Nanobody variants against the copper chaperone PCu(A)C

This site on PCu(A)C, a copper chaperone from Pseudomonadota, poses a mixed chemical problem. Methionines and small nonpolar residues share its strands and loops with arginines and glutamates, so a binder must cover greasy surface without stranding charges away from water. All structures and binding effects described here are computed, not measured at the bench.

Target sequence: MSKRLTALLLLPLSAIAMEENTRWEDAWVRSAPPGAAVAAAYGRLVHEGTQPLTITAVTSTLGAAAQMHDIVANGDQRRMVLVDAKTLAPGEALVFAPGGLHIMLMEFEQAPAEGTEIQLCALTQNDNAICTAAPVRRDAPGSAHHNSGHHH

Starting nanobody: EVQLVESGGGVVQPGGSLRLSCAASGFTLSDYWMYWYRQAAGIERELIASIRPDGGTFYVDSVKGRFTISRDNSENTMYLQMNSLRAEDTGLYYCARLGPEFGDGFFPYLYWGQGTLVTVSS

Predicted complex (target, then binder):
């Protein structure tokens, strides 16, 4: 009665092969004048993993505090609201863009100057960090040739 | 409507102390990120301290250990206790609140008070 171990130990490598596939695209920080109290960061966080992923915090090398904020309508004005967390479905992207959802950078001694670079990180519910270098720019990456880019 | 009124500035000797007040109206102060800034002649405004809604505080290195930001929610007032004052602390002191909206240029706004003058001189 010899039992052939025909089934090898199939560790749940499927869980490893289904690891989060999440990256930044086109991340940038908008330059701000000296003395600015706050600054904003933008970009796309693209999630191509197979499980939902929740972003629970953001950090940067610019200052001591960063938060996700969104802009909502308030009559004929707009209002910023704190966003505590955002869940990305598989194949979804979280878009941080001027006039909408963005990363507010706070509690810094020096305003972000054009031509410098800041590291941005998105922190997940699993305590992982998804980080990128974000250039400090006046305008979004790849927008330099648009006619509407003259409104600063 | 949002208003911020600073008071408590004055002339003080090096090593002296002052306490600044920022009276807020039109909003609940403890719901917002609040700041103290200062501006010396010929220099841009600089952040010196902040207090968060949860009560957390931040200080820039040049004032850390000498200045204390605080608030009294029942009086809707923020304070800056300034100890061990130096000549370099001379300037116009502003309180500020984070604004709820971006302008057309997508630059975050702050609401500012008019400022209160602090002069440290021998």

Numbering runs sequentially along each chain, without an antibody scheme. Every change is in the nanobody, and each mutant is built on and compared with the running best, initially the starting design.

1. Problem: What does p.Phe58Lys do in CDR2? Solution: The modelled interface deteriorates. Phe58 rests against target Ala64 and Glu107, whereas the mutant cannot be placed reliably. A positive charge near the glutamate apparently does not replace the ring.

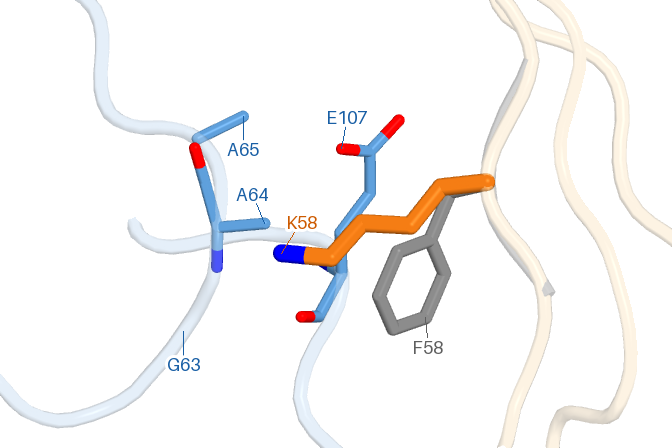
The p.Phe58Lys change, overlaid on the earlier pose near target Ala64 and Glu107, with the old side chain gray, the new orange and target residues blue. Here and below, any dashes link polar atoms that lie close in one sampled model; some don't hold up in repeat predictions, and the text doesn't count them.

2. Problem: How does p.Phe107Tyr fare in CDR3? Solution: The modelled interface holds about level, and Phe107 stays. Tyrosine hydrogen-bonds to the backbone of target Ser31, but binder Gly105 loses its bond to target Arg30, perhaps cancelling the gain.

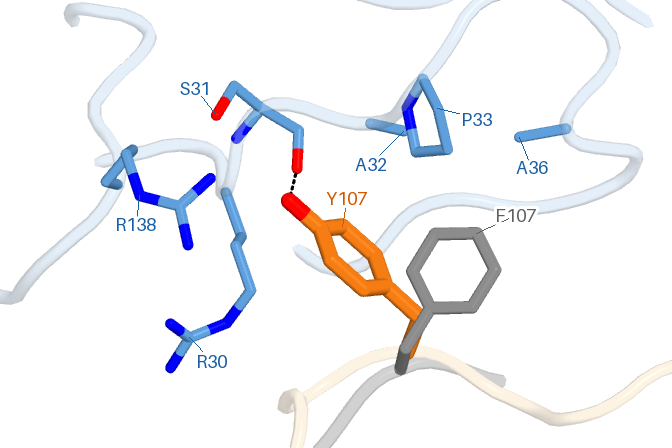
The p.Phe107Tyr change beside target Arg30, Ser31, Ala32 and Pro33.

3. Problem: What follows from p.Arg52Asn in CDR2 with p.Leu98Trp in CDR3? Solution: Together they make the modelled interface deteriorate. Arg52 forms a salt bridge with target Glu107, and Leu98 touches target Val38 and Met80. The mutant has no dependable placement, and neither change can be blamed alone.

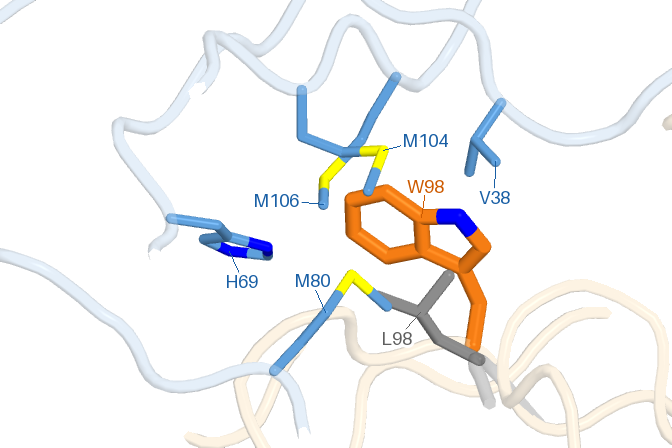
The p.Leu98Trp change, overlaid on the earlier pose near target Val38 and Met80.

4. Problem: What happens with p.Gly105Asp in CDR3? Solution: The modelled interface improves greatly, giving a new running best. Either residue bonds through its backbone to target Arg30. Binder Asp61 and Phe102 gain packing against target Glu109 and Arg79 respectively, while binder Leu98 leaves target Met80. These shifts do not readily explain so large a gain.

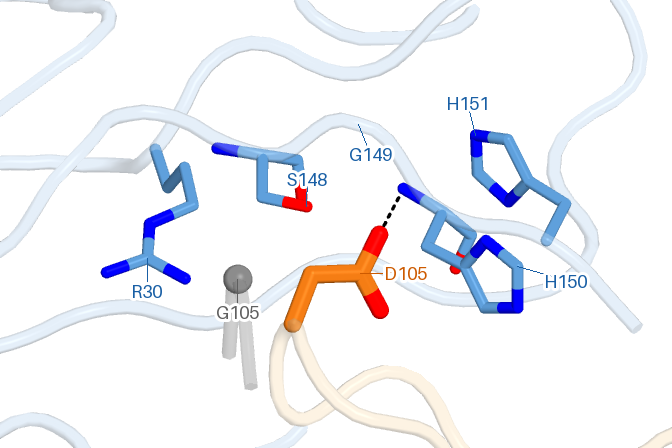
The p.Gly105Asp change with target Arg30, His150 and His151.

5. Problem: What about p.Trp33Arg in CDR1 with p.Tyr109Thr in CDR3? Solution: The modelled interface deteriorates sharply, and no trustworthy pose emerges. Trp33 covers target Ala65, Met106 and Glu107, while binder Tyr109 has no steady partner. Losing the tryptophan is a plausible cause, though not isolated here.

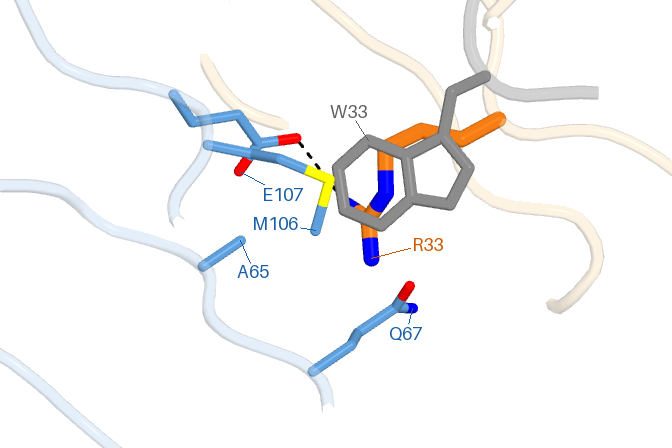
The p.Trp33Arg change near target Ala65, Met106 and Glu107.

6. Problem: How do p.Trp33Phe, p.Pro100Thr and p.Phe102Val act together? Solution: The modelled interface improves, and all three are carried forward. Phe33 keeps the tryptophan's partners. In CDR3, Thr100 retains a backbone bond to target Met80, and Val102 adds one to target Arg78, though both positions lose packing against target Arg79. Binder Asp104 gains a salt bridge to target Arg78. Better pairing with this target strand may help, but no single change can claim the credit.

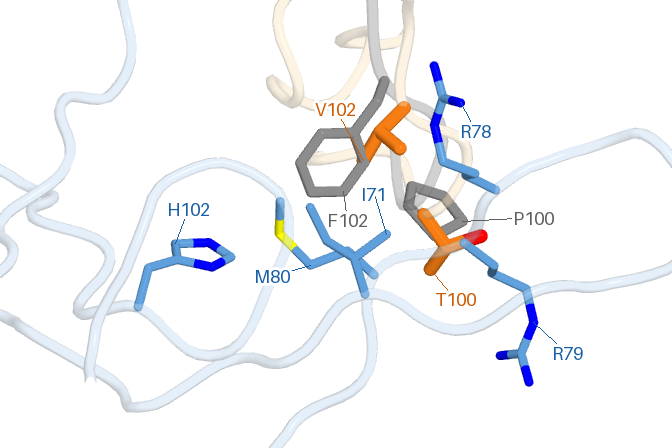
The p.Phe102Val and p.Pro100Thr changes beside target Ile71, Arg78, Arg79 and Met80.

7. Problem: What is the effect of p.Phe58His in CDR2? Solution: The modelled interface deteriorates. Histidine still meets target Ala64 and Glu107 and adds a hydrogen bond to the latter's backbone, while binder Asp61 loses packing against target Glu109. Taken with the lysine result, this suggests a preference for a nonpolar ring.

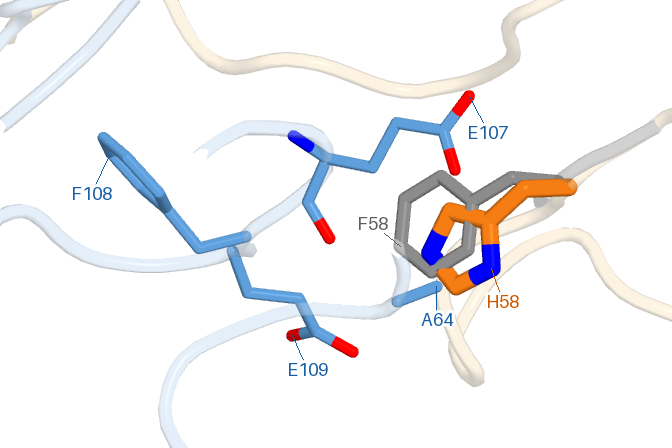
The p.Phe58His change near target Ala64, Glu107 and Glu109.

8. Problem: What comes of p.Arg52His with the CDR3 changes p.Leu98Trp and p.Asp104Asn? Solution: A large deterioration of the modelled interface. Trp98 reaches target His69, Met104 and Met106, where leucine offers little contact. However, His52 trades the salt bridge with target Glu107 for a hydrogen bond and packing, and Asn104 loses the bridge to target Arg78. The lost charge pairs may outweigh the added contact.

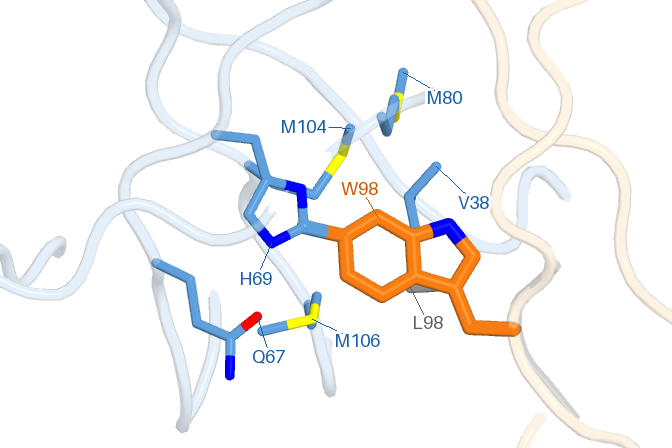
The p.Leu98Trp change among target His69, Met104 and Met106.

9. Problem: Where do p.Tyr35Ala, p.Arg52Ser and p.Leu110Gln, one in each CDR, lead? Solution: The modelled interface deteriorates severely, and the nanobody sits differently. The old residues respectively graze target Met106, bond to target Ala64 and Glu107, and lean on target Ala37. None of their replacements holds a steady contact.

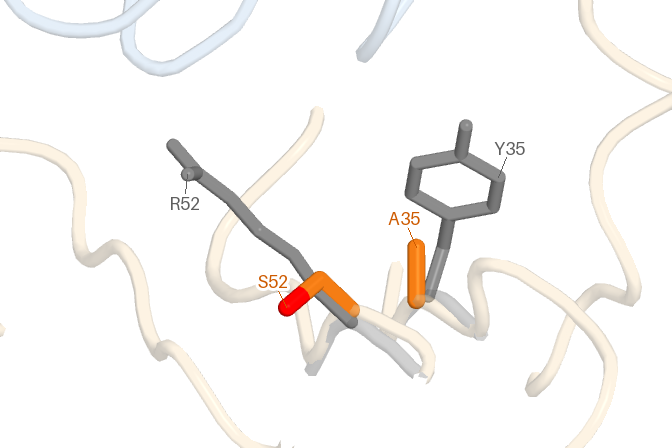
The p.Arg52Ser and p.Tyr35Ala changes, with the old binder overlaid on the new pose and no target residue close enough to draw.

10. Problem: What does p.Phe107Met do in CDR3? Solution: The modelled interface improves, and Met107 joins the running best. Phe107 by now lies against target Val38, Ala39 and Ala40. Methionine keeps these and adds target Met104, perhaps because a flexible chain follows this nonpolar surface more closely than a ring.

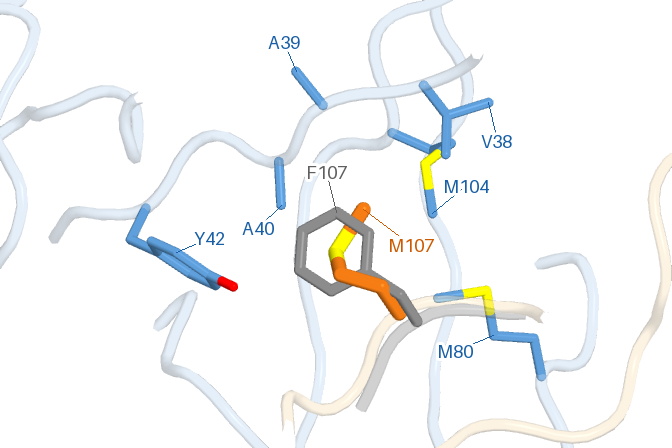
The p.Phe107Met change against target Val38, Ala39, Ala40 and Met104.

11. Problem: How do p.Tyr35Ile, p.Arg52Ile and, in CDR3, p.Glu101Leu fare? Solution: The modelled interface deteriorates greatly, leaving the pose uncertain. Nonpolar side chains cannot reproduce Arg52's salt bridge to target Glu107 or Glu101's hydrogen bond to target Gln77, although the effects cannot be separated.

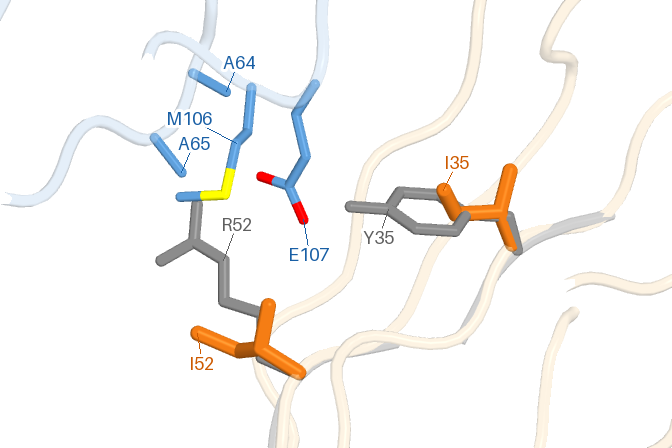
The p.Arg52Ile and p.Tyr35Ile changes, overlaid on the earlier pose near target Ala64, Met106 and Glu107.

12. Problem: What results from p.Phe33Trp in CDR1 with p.Thr100Glu in CDR3? Solution: This pair improves the modelled interface and is kept. Glu100 preserves the backbone bond to target Met80 and adds a salt bridge to target Arg79, while Trp33 has the same partners as phenylalanine. Binder Tyr37 gains hydrogen bonds to the backbone of target Gly35 and Ala37, and binder Ser50 loses one to target Glu107. Either change, or both, could be responsible.

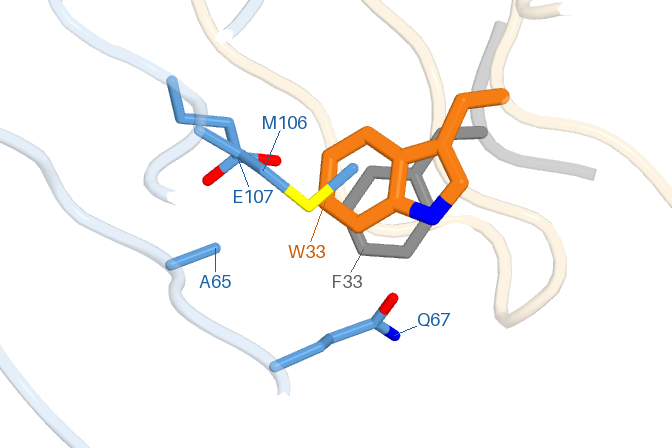
The p.Phe33Trp change near target Ala65, Met106 and Glu107.

13. Problem: What about p.Trp33Val with the CDR3 changes p.Glu100Tyr and p.Pro108Ile? Solution: The modelled interface deteriorates sharply as the pose shifts. Val33 only brushes target Met106, Tyr100 lacks the salt bridge to target Arg79, and Ile108 exchanges target Met80 for Ala39. A new bridge from binder Asp105 to target Arg30 evidently does not compensate.

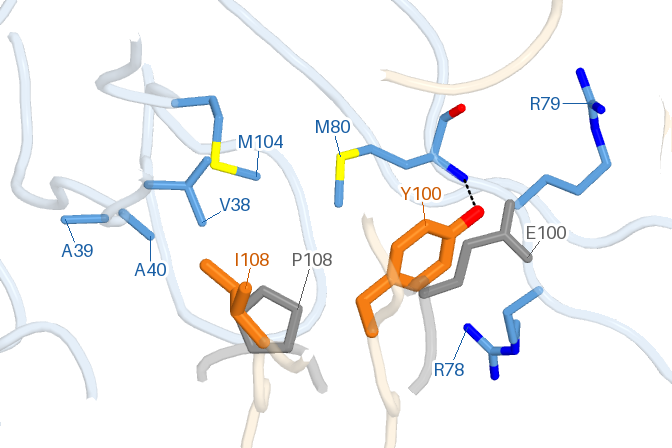
The p.Pro108Ile and p.Glu100Tyr changes near target Val38, Arg79 and Met80, with the old binder overlaid on the new pose.

14. Problem: What does p.Trp33Leu do in CDR1? Solution: The modelled interface deteriorates. Leucine retains target Met106 and Glu107 but misses Ala65, and binder Tyr37 loses its bonds to the target backbone. Being nonpolar seems insufficient without a ring's breadth.

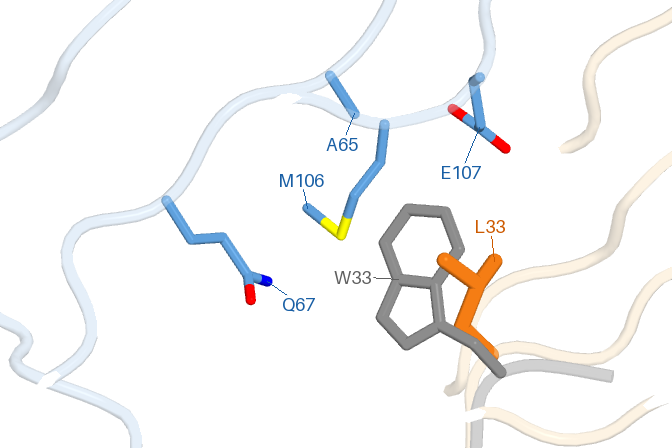
The p.Trp33Leu change near target Ala65, Met106 and Glu107.

15. Problem: How does p.Trp33Asn fare at the same spot? Solution: Here the modelled interface deteriorates heavily. Of the tryptophan's contacts, only a faint touch on target Met106 survives. Asparagine is probably too small and polar for this patch.

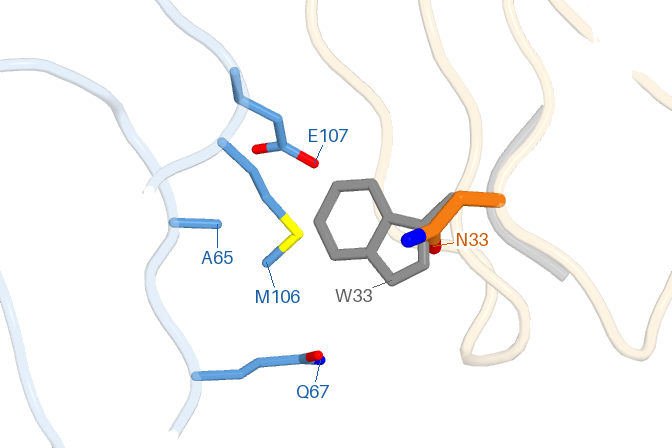
The p.Trp33Asn change near target Ala65, Met106 and Glu107.

16. Problem: What happens with p.Glu100Asp in CDR3? Solution: The modelled interface is essentially unchanged, so Glu100 stays. Both acids pair with target Arg79 and keep the backbone bond to target Met80, suggesting that either length fits.

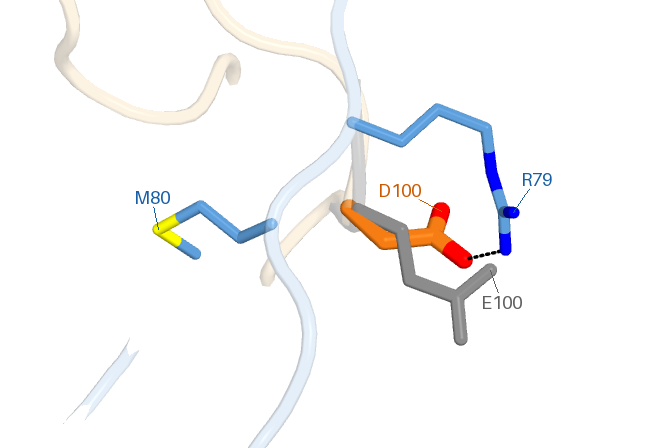
The p.Glu100Asp change beside target Arg79 and Met80.

The best design overall is mutant 12, predicted to bind far better than the start. Its net changes are p.Pro100Glu, p.Phe102Val, p.Gly105Asp and p.Phe107Met.

Final nanobody: EVQLVESGGGVVQPGGSLRLSCAASGFTLSDYWMYWYRQAAGIERELIASIRPDGGTFYVDSVKGRFTISRDNSENTMYLQMNSLRAEDTGLYYCARLGEEVGDDFMPYLYWGQGTLVTVSS

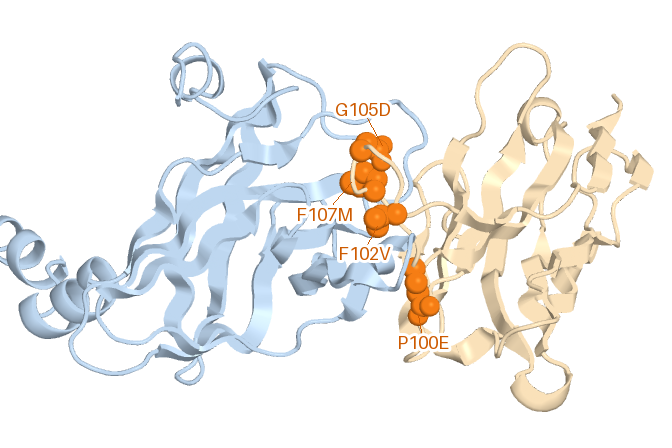
The final complex, with the target pale blue, the binder pale orange and side chains that differ from the start as orange spheres.

What does this target want from a binder? Around target Met106 and Glu107, the predictions favor an aromatic residue at binder position 33 and phenylalanine at 58. They also appear to favor arginine at 52, although it is only ever replaced alongside other changes.

In CDR3, they favor aspartate at 105, for reasons the contacts leave unclear, and flexible, nonpolar methionine at 107. Combined changes also support valine at 102 and an acid at 100, whose backbones pair with target Arg78 and Met80 while the acid meets target Arg79. The predictions argue against nonaromatic residues at 33, lysine or histidine at 58, and giving up salt bridges for extra bulk.